Mutating a minibinder against an Arthrobacter MarR family regulator

The target is a MarR family winged helix-turn-helix transcriptional regulator from Arthrobacter.

Target sequence: MDCTRTPFAVPPSNASTGSGTAGAGTDMAQAIRAAEIELGTMLVKTRKSLKTRAAAIHPELQPMGFKVLMLLALSGAVQQVALTHEVGTDKAVMSRTIKQLEALGLVTRTADPSDGRGQLVDMTPEAQARYAATQSHARQLLFDRLSTWDIEEVRRLADLLARLNESGD

Starting binder: DDELTVDDLEFMVDLLDIYVRYGGRDTRAARKIIRRARRLVREARREGPGGEGYIKKLIEILIYFLIYFFLFNNQ

Folding the sequences together gives this model.
């Protein structure tokens, strides 16, 4: 959306100003705005990538379901009660989510032999394969792009990000 | 045209949180980033699209998402 506009049309030059402070402030503000636009563009692309990944797993997969699948991919089978806690939602929402995932063939539930009341939730083999394919692609996206850069450019990016991280403490 | 929503950002923060906790990146710095990002989401939700600083909050959340995403890939 924002990346399809040219909202950053350069304002009329302020070259007639003898004051360097006013001109420098305007130039800095424009540079910051340019950086903000590019960061916003990256966020939009990230949201689109996440939607594409979810759809590649299953076209009816909802955002809460994707969160559950990601947690299972990282942790393995988990009790349904634990999913509620770790995903940070209420039991009713999680119960509906698990039923939806089960109906889509993405998870299974089995009785937990170590806890007579518990149900273990695990990804089906097909869901595991689809998720892994999307995960491999997503993990490589940034690395593939940066791998085409000069190594000194990648190092400079890391330095700049470290500086941003430190200032936010 | 798809506009970013507070729900989109919260979803992204939730994913980052899961990566921190289960992806082997659970550090004090990562937890601080997640806490700050969640605070910004709450503030953006209270203000809504018409509030002052809504876009700035969205951009700050993106910065934390990118910083953590970069840290996540350094293993």
């Amino acid at each position: 959306m924002d990346c399809t506009r040219t909202p950053f049309a350069v304002p009329p030059s302020n070259a007639s100003t003898g004051s360097g402070t006013a001109g420098a402030g305007t130039d800095m503000a424009q540079a910051i705005r340019a950086a903000e636009i590019e960061l916003g563009t990256m966020l939009v692309k990230t949201r689109k990538s996440l939607k594409t990944r979810a759809a590649a797993i299953h076209p009816e997969l909802q955002p809460m379901g994707f969160k559950v699948l990601m947690l299972l991919a990282l942790s393995g089978a988990v009790q349904q009660v634990a999913l509620t806690h770790e995903v940070g939602t209420d039991k009713a929402v999680m119960s509906r989510t698990i039923k939806q995932l089960e109906a889509l063939g993405l998870v299974t539930r089995t009785a937990d032999p170590s806890d007579g009341r518990g149900q273990l939730v695990d990804m089906t083999p097909e869901a595991q394969a689809r998720y892994a394919a999307t995960q491999s692609h997503a993990r490589q996206l940034l690395f593939d792009r940066l791998s085409t850069w000069d190594i000194e450019e990648v190092r400079r990016l890391a330095d700049l990000l470290a500086r941003l991280n430190e200032s936010g403490d | 045209d798809d506009e970013l929503t507070v729900d989109d950002l919260e979803f992204m923060v939730d994913l980052l949180d899961i990566y921190v906790r289960y992806g082997g990146r659970d550090t004090r710095a990562a937890r601080k980033i997640i806490r700050r990002a969640r605070r910004l989401v709450r503030e953006a939700r209270r203000e809504g699209p018409g509030g002052e600083g809504y876009i700035k909050k969205l951009i700050e959340i993106l910065i934390y998402f990118l910083i953590y995403f970069f840290l996540f890939n350094n293993q």

Nothing here is measured in a lab: every structure and every effect is a computed prediction.

In the starting binder, Phe11 on helix 1 rests against target Leu50, Pro63, Phe66 and Lys67, while Ile33 on helix 2 has no lasting contact. What does F11W/I33R do?

Result: The predicted effect is positive, and the variant becomes the running best. Trp11 keeps those neighbors, adds target Lys51 and hydrogen-bonds to the Pro63 backbone, while Arg33 only grazes target Asn165. The larger ring and its NH plausibly help, though neither mutation is tested alone.

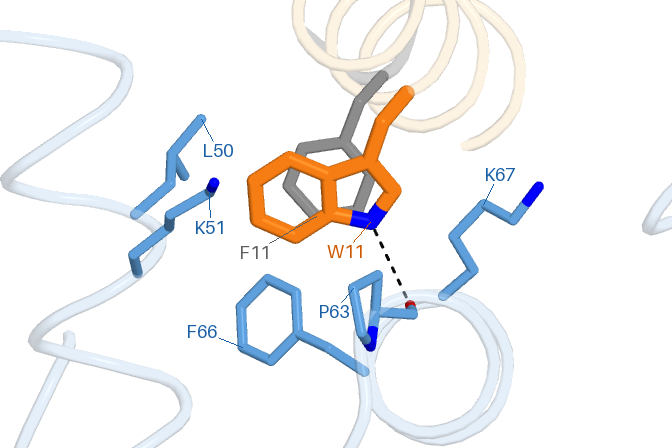
F11W beside target Leu50, Pro63 and Phe66, with the old side chain gray, the new one orange and target residues blue. Here and below, any dashes link polar atoms that lie close in one sampled model; some don't hold up in repeat predictions, and the text doesn't count them.

Binder Asp2, in the opening loop, makes a backbone hydrogen bond with target Arg47. Arg33 skims the target, and Phe72 on helix 3 has no stable partner. How does D2N/R33V/F72L fare?

Result: It is predicted to bind more weakly. Asn2 loses the hydrogen bond, and neither Val33 nor Leu72 engages the target. Removing a negative charge near Arg47 may contribute.

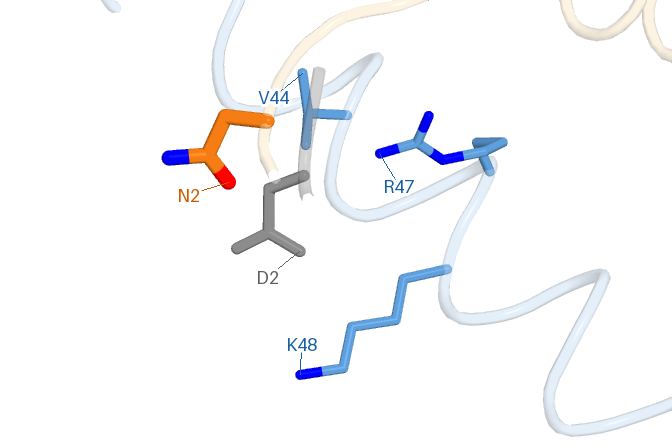
D2N with target Val44, Arg47 and Lys48.

Binder Trp11 lies between target Leu50, Pro63 and Phe66, and Leu62 on helix 3 meets target Leu39, Met42 and Leu43. What follows from W11R/L62W?

Result: The predicted effect is strongly negative. Trp62 keeps its neighbors and adds target Thr46, but Arg11 merely brushes Pro63. A flexible cation probably cannot replace a ring on this hydrophobic patch flanked by lysines.

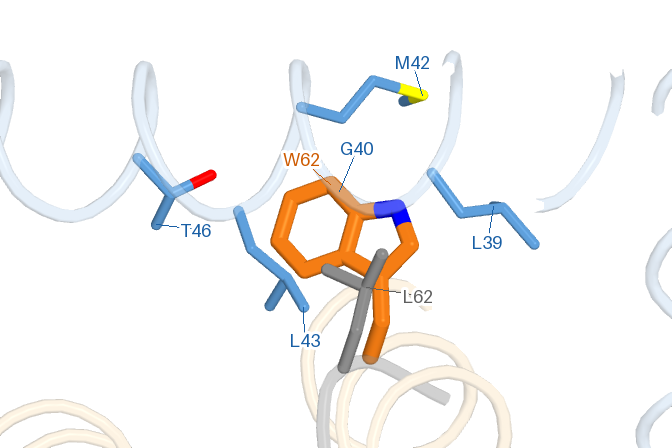
L62W with target Leu39, Met42, Leu43 and Thr46.

On binder helix 1, Asp14 pairs with target Lys67, Tyr19 touches target Met70, and Tyr22 lies along target Leu71, Leu74 and Ser75, hydrogen-bonding to Glu86. What about D14N/Y19W/Y22L?

Result: Predicted binding is much weaker, and the binder shifts. Trp19 still meets Met70, but Asn14 loses the salt bridge and Leu22 retains only the leucines. The missing polar links are a likely cause.

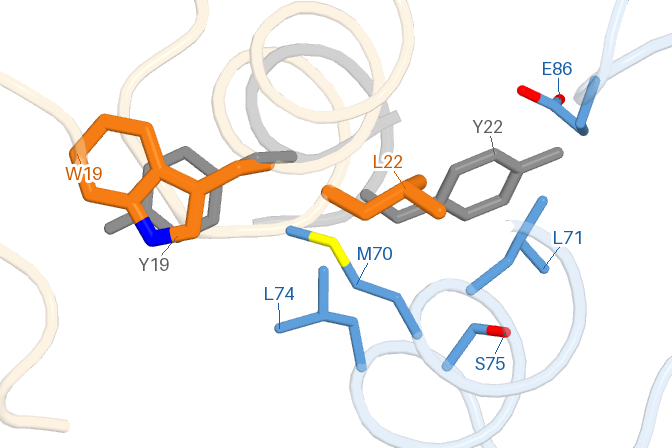
Y22L and Y19W with target Met70, Leu71, Leu74 and Glu86.

Binder Trp11 covers the patch around target Phe66, while Phe70 on helix 3 lightly touches target Leu142. How does W11I/F70L compare with the running best?

Result: It is predicted to bind far more weakly. Ile11 reaches only target Pro63, without a hydrogen bond, and Leu70 grazes target Leu161. Hydrophobicity alone seems insufficient at position 11.

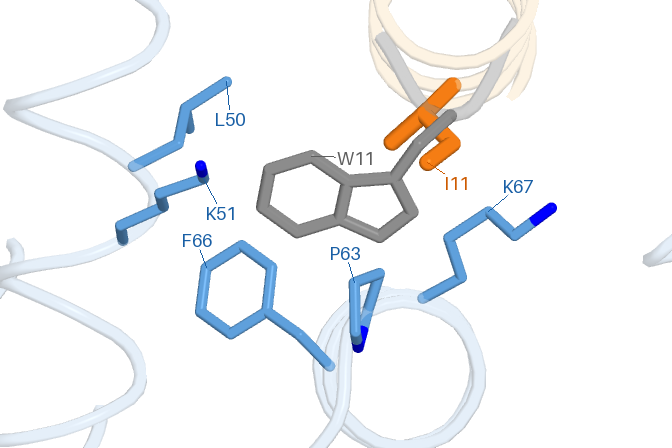
W11I with target Leu50, Pro63 and Phe66.

Asp8 on binder helix 1 forms salt bridges with target Arg47 and Lys51, and Ile67 on helix 3 touches target Asn165. What does D8W/I67Q do?

Result: The predicted effect is negative. Gln67 adds target Leu164, and Trp8 still leans on Arg47, but the salt bridges disappear. This basic patch probably prefers an acid.

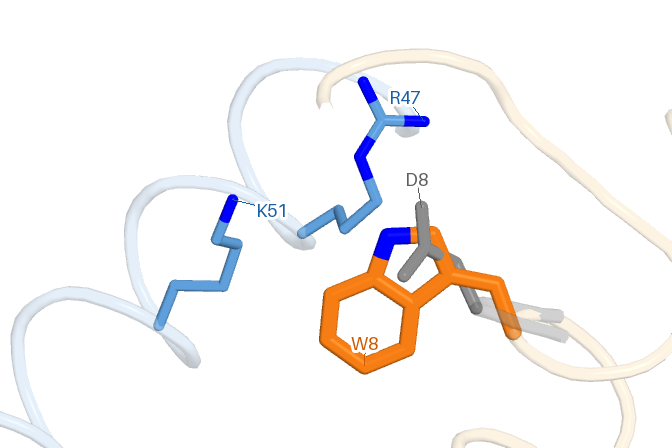
D8W with target Arg47 and Lys51.

In the binder's opening loop, Glu3 makes a backbone hydrogen bond with target Arg47, and Leu4 nestles against target Leu43, Val44 and Arg47. Leu62 adjoins target Leu39, Met42 and Leu43. What happens with E3M/L4G/L62I?

Result: Predicted binding weakens. Met3 and Gly4 let go, and Ile62 keeps only Leu43. A new hydrogen bond from binder Thr5 to Arg47 apparently cannot offset the lost hydrophobic contact.

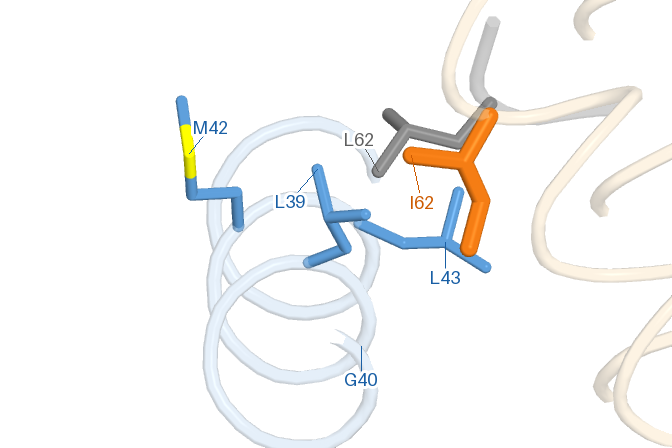
L62I with target Leu39, Met42 and Leu43.

Binder Ala29 on helix 2 and Phe72 on helix 3 lack stable contacts, while Ile67 meets target Asn165. What is the effect of A29E/I67P/F72I?

Result: This variant is predicted to bind more tightly and becomes the running best. Glu29 stays clear and Pro67 only skims Asn165, but Ile72 meets target Met70 and makes a backbone hydrogen bond with target Arg53. The binder shifts, bringing its Ile63, Leu66 and Phe69 onto target Leu43. Proline may reshape helix 3, but no mutation can be credited alone.

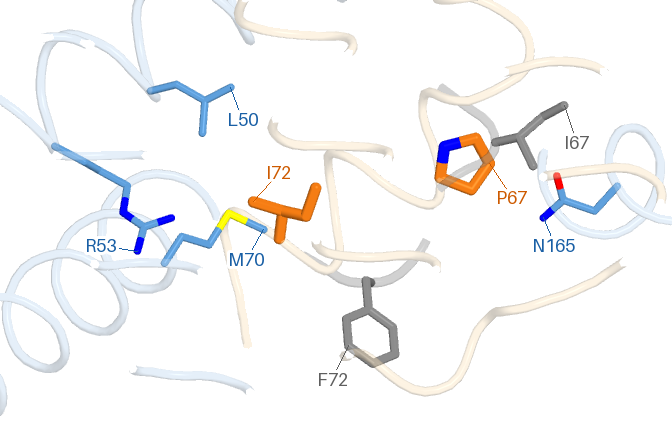
F72I and I67P with target Arg53, Met70 and Asn165, the old binder overlaid on the new pose.

On binder helix 1, Leu15 contacts target Leu50, Phe66, Lys67 and Met70, and Ile18 contacts Lys67, Met70 and Leu71. Glu60 on helix 3 has no fixed partner. How does L15P/I18T/E60R fare?

Result: The predicted effect is severely negative. The binder cannot be placed reliably, so its contacts are unknown. Proline likely disrupts the helix, and threonine offers less hydrophobic surface.

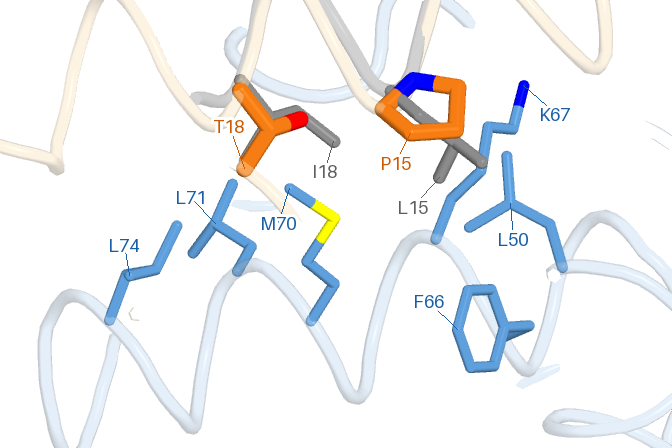
I18T and L15P with target Phe66, Met70 and Leu71, the variant overlaid on the earlier design's pose.

Binder Tyr22 spans target Leu71, Leu74, Ser75 and Glu86, and the terminal Gln75 makes a backbone hydrogen bond with target Gln135. What does Y22K/Q75N do?

Result: Predicted binding is essentially unchanged, so the running best stands. Asn75 keeps the backbone bond, while Lys22 lies along the leucines and forms a salt bridge with Glu86. Its long chain and charged tip seem to replace the ring and hydroxyl.

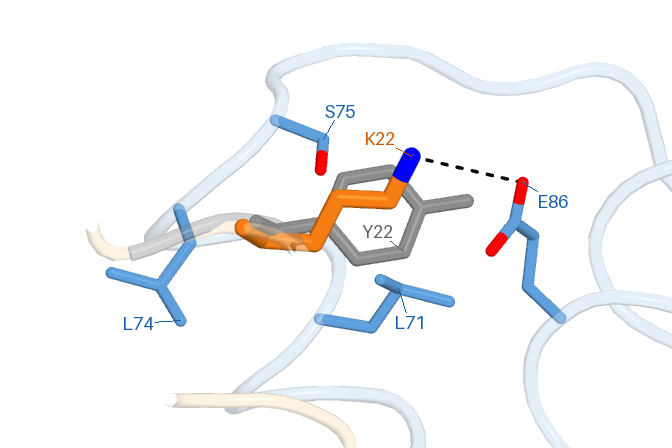
Y22K with target Leu71, Leu74 and Glu86.

On binder helix 3, Ile59 touches target Phe8, Glu60 is unengaged, and Ile63 meets target Leu39 and Leu43. What about I59M/E60K/I63Y?

Result: The predicted effect is neutral, and the variant is not kept. Met59 moves to Leu43, Lys60 pairs with target Glu36, and Tyr63 adds Glu36 and Gly40. Binder Met12 loses Leu43, so gains and losses may cancel.

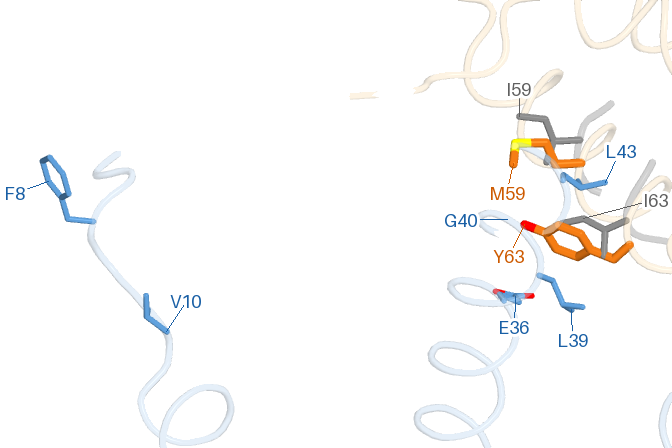
I63Y and I59M with target Phe8, Glu36, Leu39 and Leu43.

Binder Asp8 bridges target Arg47 and Lys51, Leu15 sits among target Leu50, Phe66, Lys67 and Met70, and Glu60 is free. What comes of D8E/L15F/E60R?

Result: Much weaker binding is predicted. Glu8 loses Lys51, Phe15 loses Lys67, and Arg60 finds no partner. The binder shifts, and its Trp11 gives up Leu50 and the bond to target Pro63, suggesting that Phe15 crowds the site.

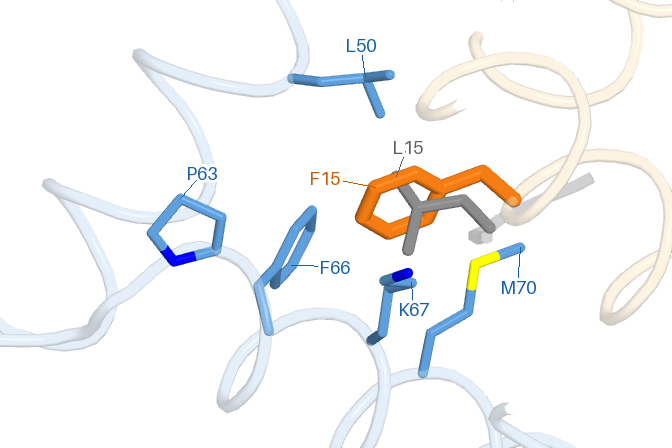
L15F with target Leu50, Phe66, Lys67 and Met70.

On binder helix 3, Leu66 covers target Leu39, Met42 and Leu43, while Asn73 touches target Leu50 and hydrogen-bonds to Arg53. How does L66M/N73W compare?

Result: The predicted effect is negative. Met66 keeps only Met42, and Trp73 just brushes Arg53. The binder shifts and its Ile63 leaves Leu43, perhaps because the bulky ring displaces the helix.

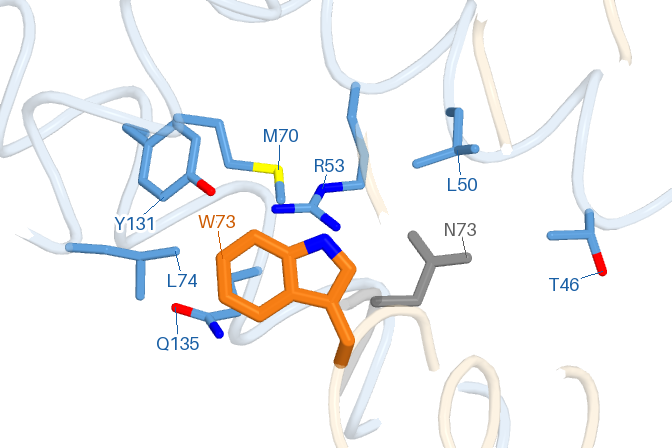
N73W with target Leu50, Arg53 and Met70.

Binder Asp1 makes a backbone hydrogen bond with target Arg47, Phe70 rests on target Leu142, and Ile72 engages target Met70 and Arg53. What does D1E/F70E/I72V do?

Result: It is predicted to bind more weakly. Glu1 detaches, Glu70 remains beside Leu142, and Val72 keeps Met70 but trades Arg53 for target Gln135. Binder Ile63 and Leu66 slide off target Leu43. A charge beside Leu142 may be unfavorable.

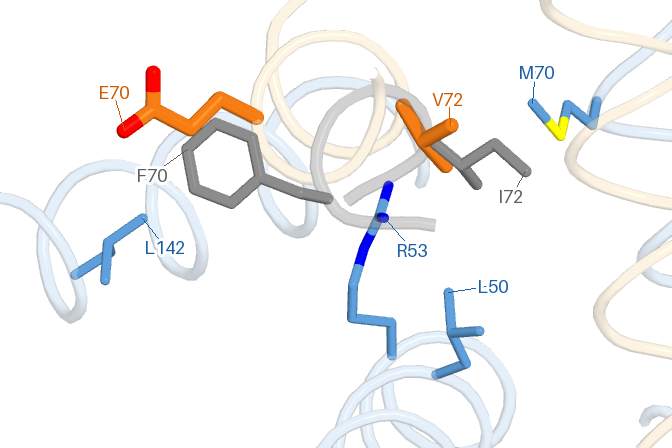
I72V and F70E with target Arg53, Met70 and Leu142.

Binder Tyr22 hydrogen-bonds to target Glu86, Glu60 has no partner, and Ile72 holds target Met70 and Arg53. What follows from Y22W/E60L/I72R?

Result: Predicted binding falls. Trp22 keeps its neighbors but loses the hydrogen bond, neither Leu60 nor Arg72 engages, and the binder shifts. Arginine probably suits neither the nonpolar Met70 nor the positive Arg53.

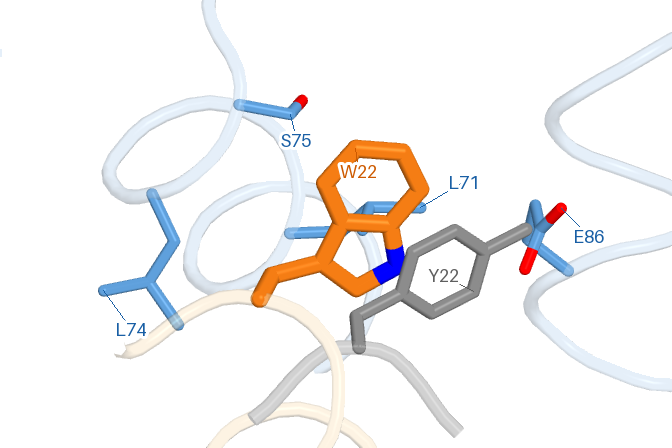
Y22W with target Leu71, Leu74, Ser75 and Glu86.

Met12 on binder helix 1 lies across target Leu43, Thr46 and Arg47. Leu15 reaches target Leu50, Phe66, Lys67 and Met70, and Ile72 also meets Met70. How does M12Q/L15V/I72H fare?

Result: The predicted effect is strongly negative. Gln12 makes only a hydrogen bond to the Leu43 backbone, Val15 keeps only Met70, and His72 disengages. The binder shifts, probably because its hydrophobic face is depleted.

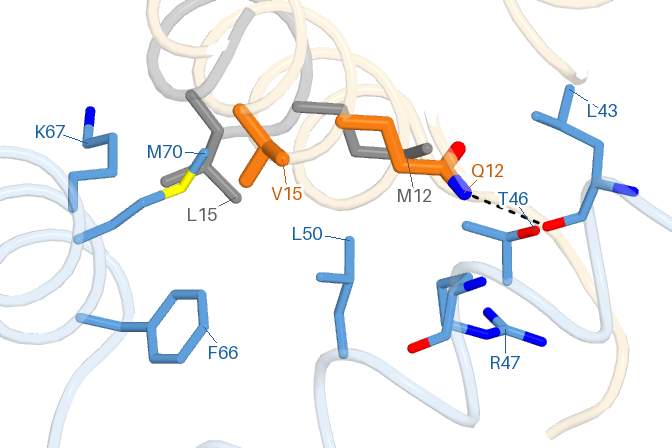
M12Q and L15V with target Leu43, Leu50, Phe66 and Met70.

Binder Leu4 contacts target Phe8, Leu43, Val44 and Arg47, while Asn73 meets target Leu50 and hydrogen-bonds to Arg53. What does L4M/N73L do?

Result: Weaker binding is predicted. Met4 loses Phe8, Leu73 moves to target Thr46, and binder Ile63 and Leu66 slip off Leu43. As with Trp73, losing the Arg53 bond may unsettle helix 3.

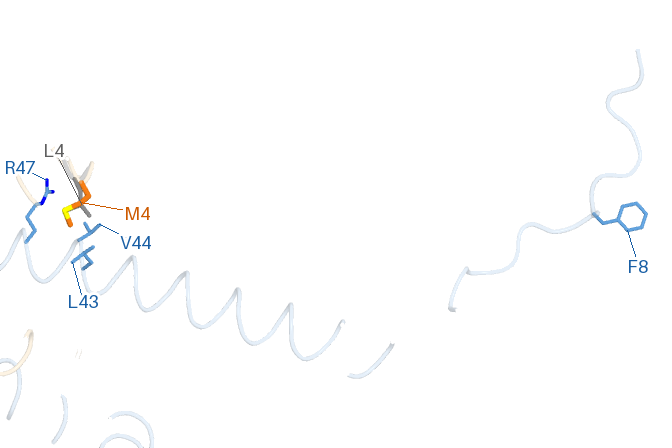
L4M with target Phe8, Leu43, Val44 and Arg47.

The overall best carries F11W/I33R and A29E/I67P/F72I. It has a confidently modelled interface and is predicted to bind far more tightly than the starting binder.

Final binder: DDELTVDDLEWMVDLLDIYVRYGGRDTREARKRIRRARRLVREARREGPGGEGYIKKLIEILIYFLPYFFLINNQ

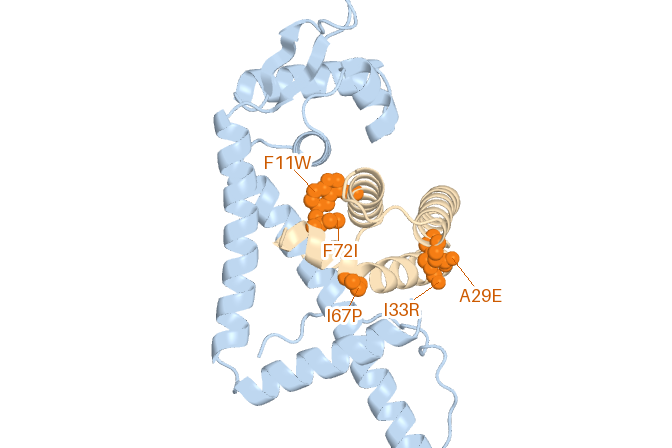
The final complex, with the target pale blue, the binder pale orange and side chains that differ from the start as orange spheres.

The predictions favor a hydrophobic face on binder helix 1, with tryptophan at 11, methionine at 12, leucine at 15 and isoleucine at 18, covering the target from Leu43 and Leu50 to Phe66 and Leu71. Around it they favor acids at binder 8 and 14 for target Arg47, Lys51 and Lys67, and tyrosine or lysine at 22 for target Glu86. Binder Leu4, Ile63, Leu66 and Phe69 gather around target Leu43, while Ile72 and Asn73 secure helix 3 near target Met70 and Arg53.

Because mutations come in groups, individual preferences remain inferences. The predictions argue most strongly against replacing binder Trp11 or Leu15, and also against removing polar links or pulling helix 3 away from target Leu43.